Substitutions in a helical minibinder against a cupin domain

A loop tryptophan is the most distinctive residue of this site on the target, a cupin type-2 domain-containing protein from Pseudomonadota. Nearby, a second loop presents a glycine between two glutamines.

Target sequence: MGFNTGTIETEYAEVTEHWSPRVIADLNGQSVKLAKVQGQLAWHSHRDEDELFLIWKGSLTIEYRDRPHVHLKAGDFHVVPRGVEHNPIAEEECWIVLFEPSQTKHTGDVVTEKTKTLDAQRSHLPA

Starting sequence of the 63-residue minibinder: NEELEALAAQIDALERELQALYRLMEENPGTEEERRARKRFQAASLLLFAVRREKRRVERANQ

In silico complex, binder last:
Amino acid sequence: MGFNTGTIETEYAEVTEHWSPRVIADLNGQSVKLAKVQGQLAWHSHRDEDELFLIWKGSLTIEYRDRPHVHLKAGDFHVVPRGVEHNPIAEEECWIVLFEPSQTKHTGDVVTEKTKTLDAQRSHLPA
Amino acid sequence: NEELEALAAQIDALERELQALYRLMEENPGTEEERRARKRFQAASLLLFAVRREKRRVERANQ
Repeated sequence: MGFNTGTIETEYAEVTEHWSPRVIADLNGQSVKLAKVQGQLAWHSHRDEDELFLIWKGSLTIEYRDRPHVHLKAGDFHVVPRGVEHNPIAEEECWIVLFEPSQTKHTGDVVTEKTKTLDAQRSHLPA
Repeated sequence: NEELEALAAQIDALERELQALYRLMEENPGTEEERRARKRFQAASLLLFAVRREKRRVERANQ
């Protein structure tokens, strides 16, 4: 068996829905993911994980609450620092390569599924 | 301005819905619940973008 080798364009052919990341590689506890996006994701942050966005095609704006927004075009990259709330937005379909840790790490990790989610624990959302 | 207030309220509601749907997708990978949440998320995401654009248009028109 050789190395894990592929072509990003070929892997994108398997990405058929927006906001549905496809993992194409794992290394050093991180995953490389491909996503196609349009519209707005959601305001969020990760306490202990930085997240890299690399733009493959199109354009992406990353909104921040307390600093200038970042505008990225194909070939640009940007690292969202841990603990910083941000919101990715694409007016037109954008192809993103993401580098981030392989598992979601928050208080409680994946075990959170057995406890109330952070949203449910803090939220008194109307039903 | 009542129009701007209504648009702002709609934006707030959509952002809360997106956050809830995003968490639901993360917590339920590979399930029918995730698939339903993703479809709702995709629609709400595009709507939110459109409403934000409309709010900016109205703001400019009022300047």

All structures and changes in binding described here were predicted by computation, and none was measured experimentally. Each design carried substitutions in the binder and was compared with its parent, the best design up to that point.

In the starting design, Gln19 on binder helix 1 hydrogen-bonded to the backbone of target Trp43, and binder Tyr22 lay against target Leu41 and His44. Helix 2 placed Phe41 against target Trp19 and Leu41, and its Ser45 hydrogen-bonded to the backbone of target Gln40.

Design 1 combined Glu15Arg, Leu18Lys and Arg52Met, and ranked far lower than the start. In the parent, Glu15 and Leu18 on helix 1 only grazed the target, whereas Arg52 on helix 2 hydrogen-bonded to target Gln40 and formed a salt bridge with target Glu63. Methionine cannot replace those polar interactions, but the variant could not be placed reliably, so the cause remained uncertain.

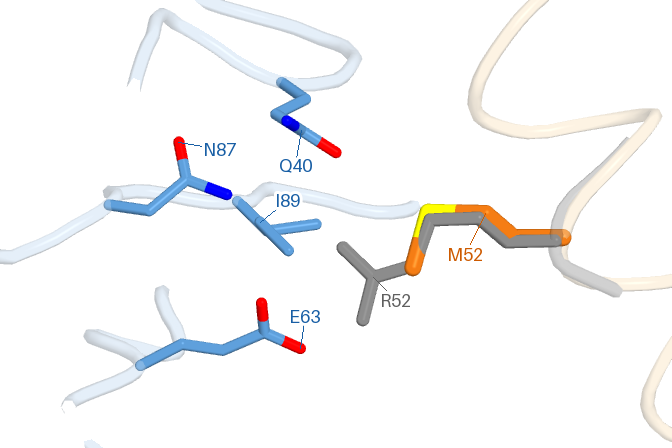
Arg52Met overlaid on the parent's pose near target Gln40 and Glu63, with the old side chain gray, the new one orange and target residues blue. Dashes in these pictures mark polar contacts in a single prediction; some don't hold up in repeat predictions, and the text doesn't count them.

With Tyr22Phe, Phe41Met and Phe49Val, design 2 had much higher predicted affinity. Binder Phe22 kept the tyrosine's contacts and added target Ala42, while Met41 still lay against target Trp19 and Leu41. Val49 on helix 2 left target Ile89 for Gly39 and Gln40, retaining Glu91. The binder shifted: its Glu15 hydrogen-bonded to target Gln40, its Lys39 paired with target Glu17, and its Ser45 side chain switched from the backbone of target Gln40 to that of Gln38. Smaller hydrophobic side chains may have let helix 2 settle against the loop, although no single substitution could be credited. This design became the parent.

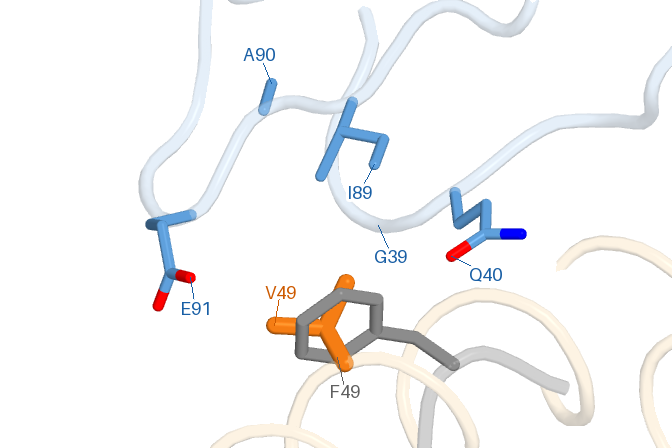
Phe49Val beside target Gly39, Gln40, Ile89 and Glu91.

Gly30Gln, Leu48Val and Arg53Met, in design 3, were disfavored by the calculation. Position 30 in the binder's loop made no lasting contact before or after, and Val48 on helix 2 rested on target Gln40 as leucine had. Met53 lost the arginine's salt bridge to target Glu91, the most visible explanation for the decline.

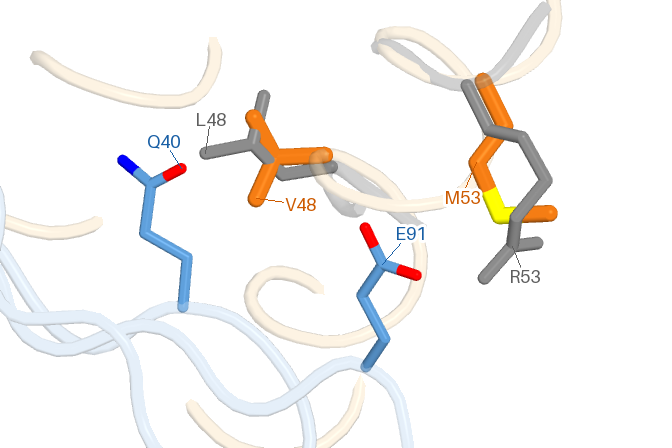
Leu48Val and Arg53Met with target Gln40 and Glu91.

Design 4 carried Arg35Leu, Lys39Glu and Ser45Thr on helix 2, and the predicted effect was strongly negative. No dependable complex emerged. In the parent, Arg35 had no stable partner, but Ser45 hydrogen-bonded to target Trp19 and the Gln38 backbone, where threonine's extra methyl group might not fit. Glu39 would also put a like charge near target Glu17.

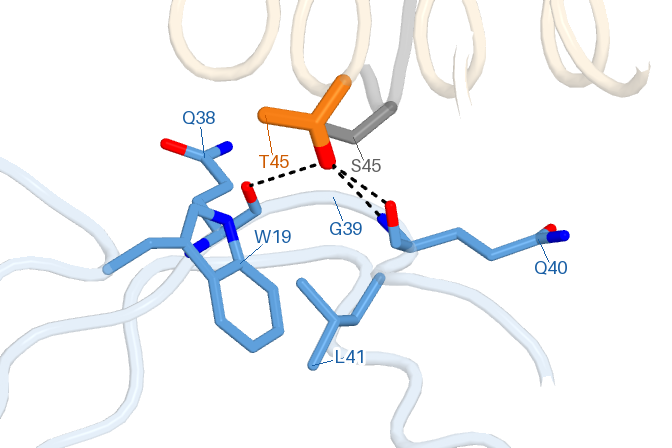
Ser45Thr among target Trp19, Gln38, Gly39 and Gln40.

Arg38Pro, Ser45Thr and Arg53Leu made design 5 rank far lower, again with an uncertain binding position. Binder Arg38 had hydrogen-bonded to the backbone of target Trp19 and leaned on Ser20. Proline would remove that bond and might distort helix 2, while Leu53 could not form a salt bridge with target Glu91. Threonine was therefore only one of several suspects.

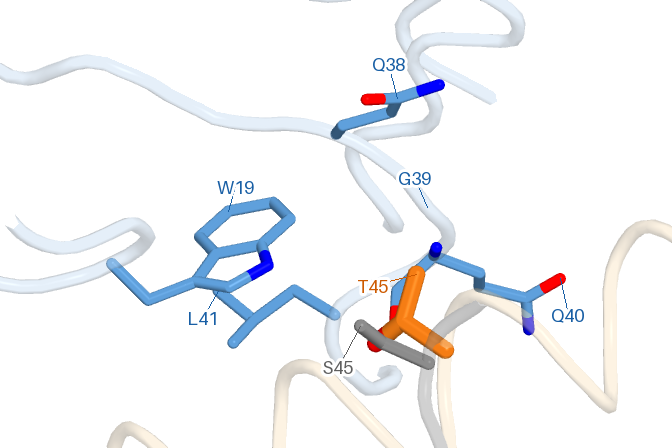
Ser45Thr superposed on the parent's pose, with target Trp19 and Gln38 to Leu41.

In design 6, Leu46Ser and Arg53His were predicted to be very harmful. Ser46 on helix 2 kept little of the leucine's packing on target Gln38, and His53 replaced the salt bridge to target Glu91 with a hydrogen bond. Histidine is shorter than arginine and mostly neutral, so it probably suited this carboxylate less well. New packing of binder Leu18 on target Leu41 did not compensate.

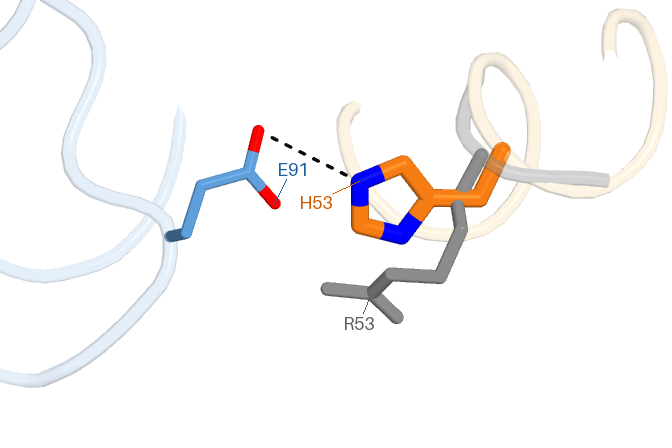
Arg53His next to target Glu91.

In design 7, Leu46Pro and Arg52Lys were predicted to be helpful. Pro46 only brushed target Gln38 and Gly39, and Lys52 kept the hydrogen bond to target Gln40 without the salt bridge to Glu63. Binder Ser45 traded packing on target Gln40 for a hydrogen bond to its backbone, while binder Glu15 lost its bond to that residue. Proline usually disturbs helices, but here it may have adjusted the seating of its neighbor. Reduced bulk alone was a doubtful explanation, given the serine in design 6. Both substitutions were carried forward in the new parent.

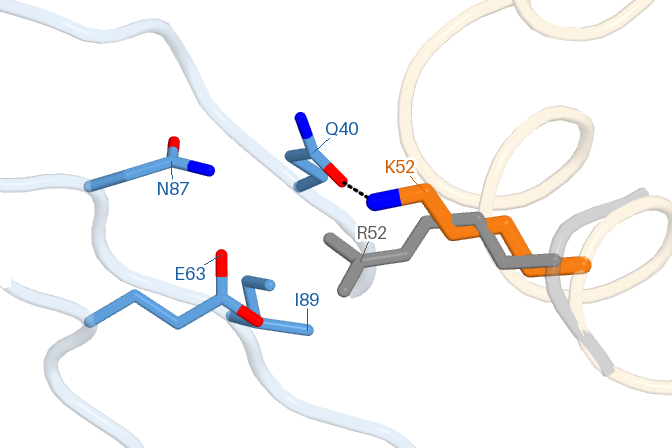
Arg52Lys with target Gln40, Glu63, Asn87 and Ile89.

Pro29Leu and Lys52Phe gave design 8 much lower predicted affinity. Pro29, in the binder's loop, had rested on target Thr117, whereas leucine only skimmed target Gly108 and Thr112. Phe52 lost the hydrogen bond to target Gln40, suggesting that this amide was better served by a polar partner.

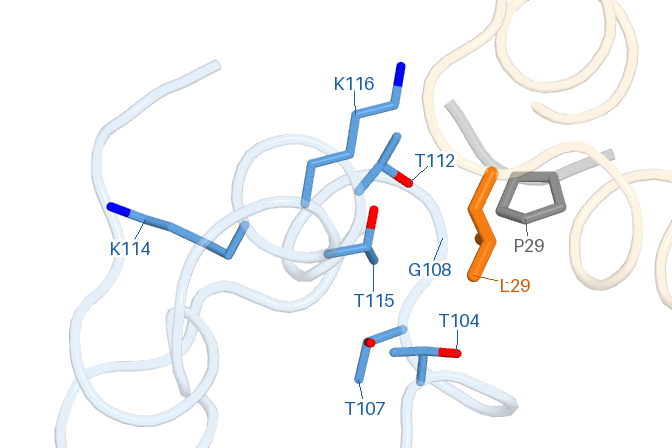
Pro29Leu near target Gly108, Thr112 and Lys116.

Design 9, with Glu15Gln, Leu18Arg and Pro29Val, was strongly disfavored by the calculation. Its pose was too uncertain to read contacts from. Binder Leu18 had sat loosely beside target Gln40, Leu41 and Ala42, and as in design 1, a charge may have been costly in this partly nonpolar spot.

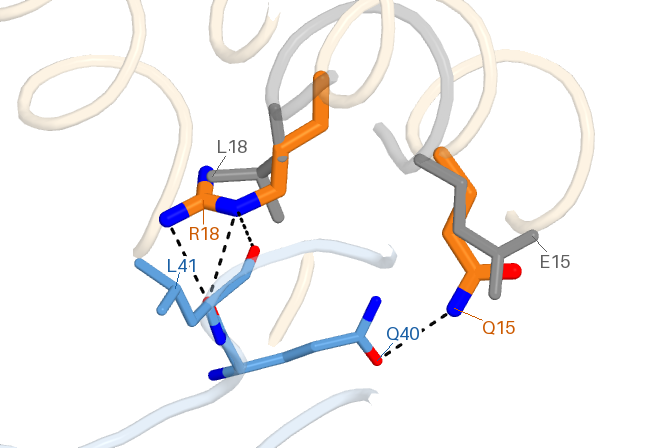
Leu18Arg and Glu15Gln beside target Gln40 and Leu41.

Design 10 introduced Gln19Lys, Phe22Arg and Pro29Glu, and ranked far lower. Binder Lys19 lost the hydrogen bond to the target Trp43 backbone, and Arg22 kept target His44 but left Leu41 and Ala42. Binder Glu29 exchanged packing on target Thr117 for a hydrogen bond to Gln121. Replacing an aromatic ring with a charge over nonpolar side chains plausibly contributed.

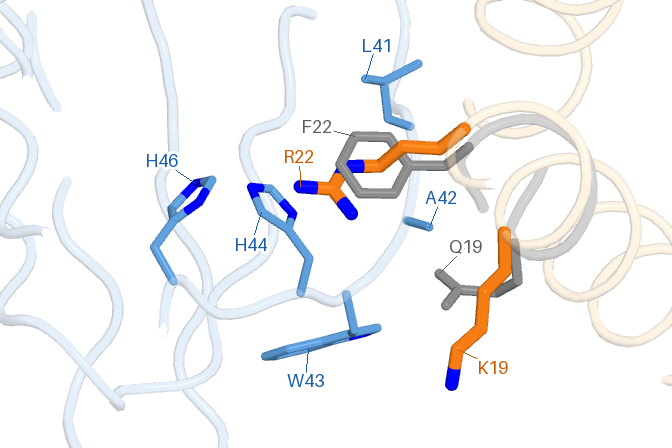
Phe22Arg and Gln19Lys with target Leu41, Ala42, Trp43 and His44.

For Pro29Gln and Val49Ile, in design 11, the predicted effect was sharply negative. Binder Gln29 left target Thr117 and made only faint contact with Gln103. Binder Ile49 kept all the valine's partners and added target Ile89. Either the extra bulk or the loss of proline's rigidity in the loop could have been responsible.

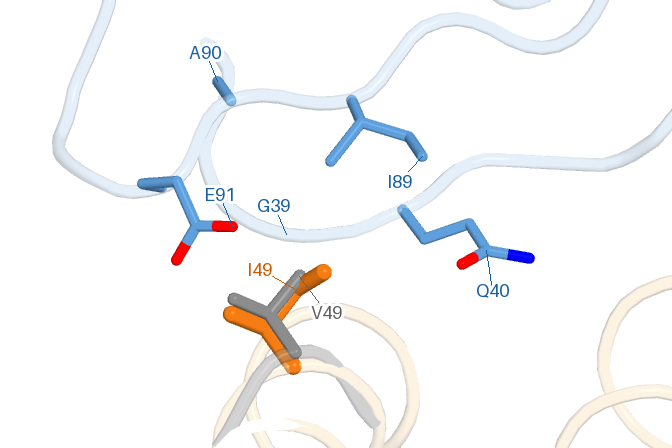
Val49Ile against target Gly39, Gln40, Ile89 and Glu91.

Gln19Lys and Lys39Gln, in design 12, were predicted to be harmless, ranking about level with the parent, which was retained. The backbone bond to target Trp43 and the salt bridge to target Glu17 disappeared, along with some contacts elsewhere, including that of binder Arg56 with target Glu91. Binder Glu15 regained its hydrogen bond to target Gln40. The lost interactions thus appeared dispensable or replaceable, and Gln19Lys alone seemed unlikely to explain design 10.

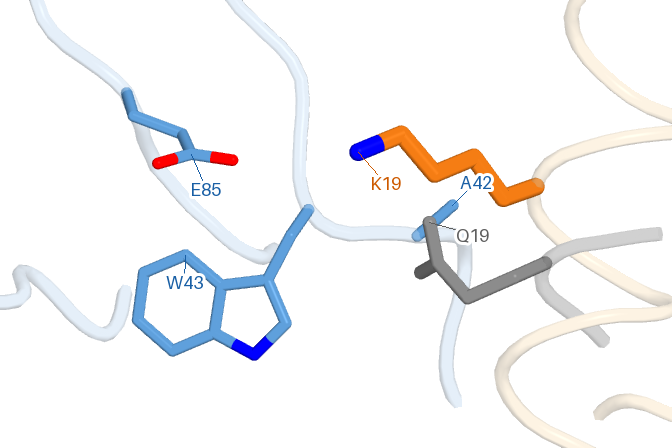
Gln19Lys near target Ala42, Trp43 and Glu85.

Design 13 paired Gly30Gln with Leu48Ser and had far lower predicted affinity, with no well-defined placement. Binder Gly30 had lightly touched target Thr117, and Leu48 had lain against target Gln40. Since Gly30Gln accompanied a milder decline in design 3, serine may have been too small or polar at position 48, although the parents differed.

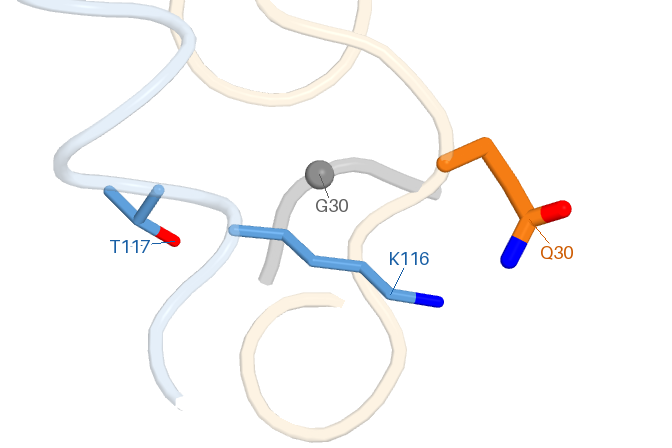
Gly30Gln overlaid on the parent's pose near target Lys116 and Thr117.

Pro29Glu and Leu48Lys, in design 14, were heavily disfavored by the calculation. Binder Lys48 kept its packing on target Gln40 and added a hydrogen bond, and Lys52 gained a salt bridge to target Glu63. Binder Glu29, however, had no persistent contact. The added polar interactions apparently could not offset losing the proline, the leucine or both.

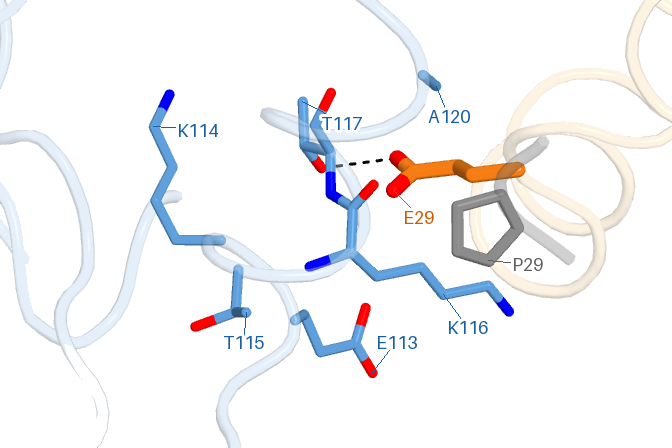
Pro29Glu with target Lys114, Lys116 and Thr117.

With Phe22Trp and Ser45Leu, design 15 ranked far lower and yielded no trustworthy pose. The parent's Ser45 hydrogen-bonded to target Trp19 and to the backbone of Gln38 and Gln40. Leucine has no hydroxyl and probably lacked room there. Tryptophan might also have crowded target Leu41, Ala42 and His44.

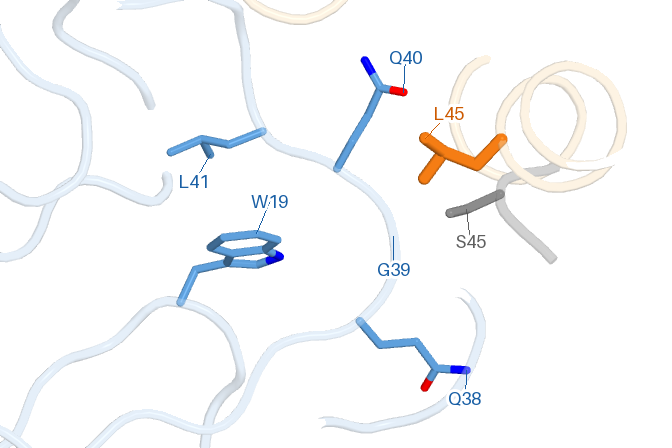
Ser45Leu among target Trp19, Gln38, Gly39 and Gln40.

Leu18Phe and Met41Ile had a large negative predicted effect in design 16. Binder Phe18 pressed on target Gln40, while Ile41 kept target Leu41 but lost Trp19. The binder moved, giving up some packing by Gln19 and Phe22, and its Glu15 gained hydrogen bonds but approached the like-charged target Glu63. Branched isoleucine may have lacked the reach to the tryptophan that both methionine and phenylalanine had.

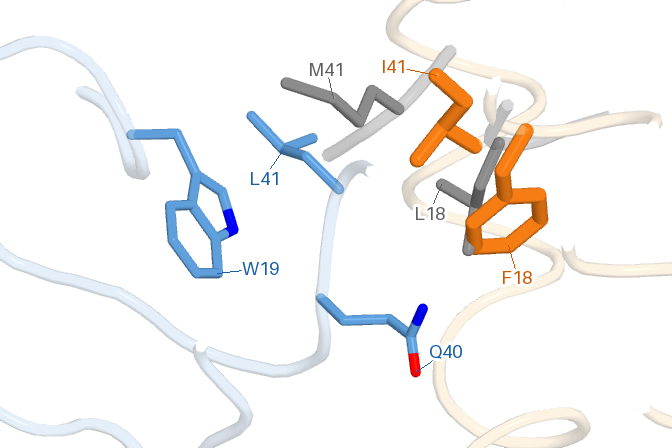
Leu18Phe and Met41Ile with target Trp19, Gln40 and Leu41.

Design 17 combined Glu34Ser with the reversion Pro46Leu, and predicted affinity was lower. Position 34 on helix 2 had no regular contact in either form. Leu46 recovered its packing on target Gln38, but binder Ser45 lost its side-chain bond to the target Gln40 backbone, and binder Gln42 stopped resting on target His18. This supported the inference that proline helped to seat the serine.

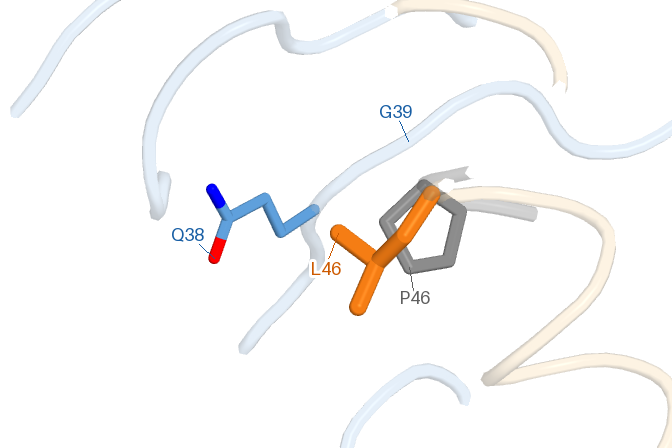
Pro46Leu beside target Gln38 and Gly39.

Arg38Lys, Ser45Thr and Arg53Pro, in design 18, were predicted to be severely harmful. As with the earlier Thr45 variants, the complex was poorly defined. Lys38 preserved the charge but perhaps not the bond to the target Trp19 backbone, and Pro53 would forfeit the salt bridge to target Glu91 and could bend helix 2.

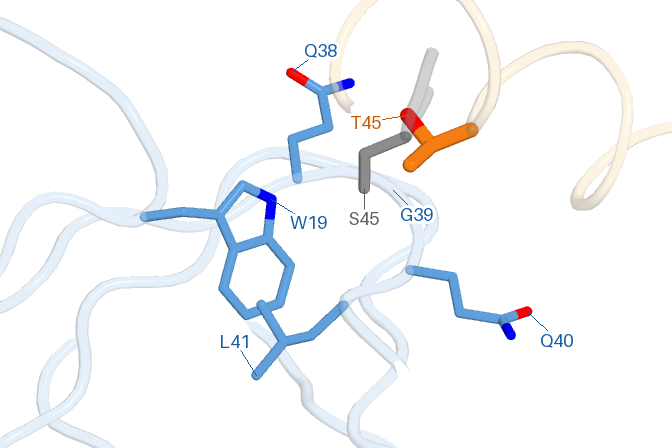
Ser45Thr with target Trp19, Gly39, Gln40 and Leu41.

Design 19 carried Leu18Ala and Leu48Gln, and ranked much lower. Binder Ala18 met target Ala42, and Gln48 added a hydrogen bond to target Gln40. The pose changed and other polar contacts formed, but binder Gln19 lost its bond to target Trp43, binder Arg38 left target Ser20, and binder Glu15 neared target Glu63. The leucines may have helped to hold the binder's orientation.

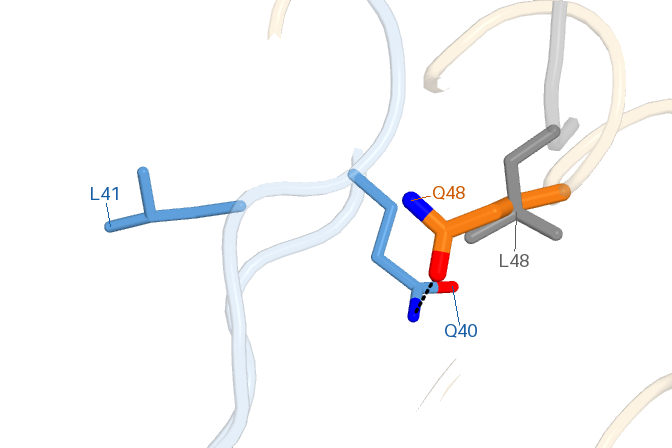
Leu48Gln next to target Gln40 and Leu41.

Design 7 was the best overall, carrying Tyr22Phe, Phe41Met, Leu46Pro, Phe49Val and Arg52Lys. It ranked far higher than the start, and its interface was predicted with confidence.

Final sequence: NEELEALAAQIDALERELQALFRLMEENPGTEEERRARKRMQAASPLLVAVKREKRRVERANQ

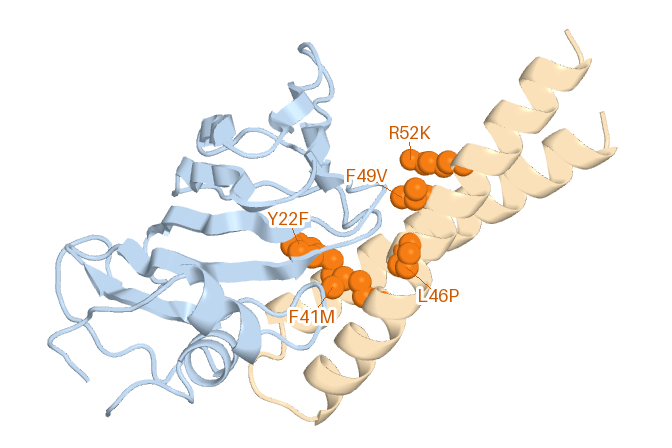
The final complex, with the target pale blue, the binder pale orange and side chains that differ from the start as orange spheres.

The predictions favored a binder with a small hydroxyl side chain, Ser45, fitted between target Trp19 and the backbone of Gln38 to Gln40. Around it they favored hydrophobic residues: Met41 against target Trp19 and Leu41, Phe22 over target Leu41, Ala42 and His44, and Leu48 and compact Val49 beside target Gln40. The preferred binder also kept Leu18 on helix 1, Pro46 beside the serine and Pro29 against target Thr117. Its long basic side chains met polar partners, with Arg38 at the target Trp19 backbone, Lys52 at target Gln40 and Arg53 at target Glu91, whereas binder positions 19 and 39 tolerated change.

The calculation disfavored designs that enlarged binder Ser45, put charges at positions 18 or 22, made position 48 polar or position 52 nonpolar, or replaced Pro29 or Arg53. Because substitutions were always tested in groups, each of these preferences remained an inference. Overall, the predictions favored a close fit against the target's loops over added bulk or extra polar contacts.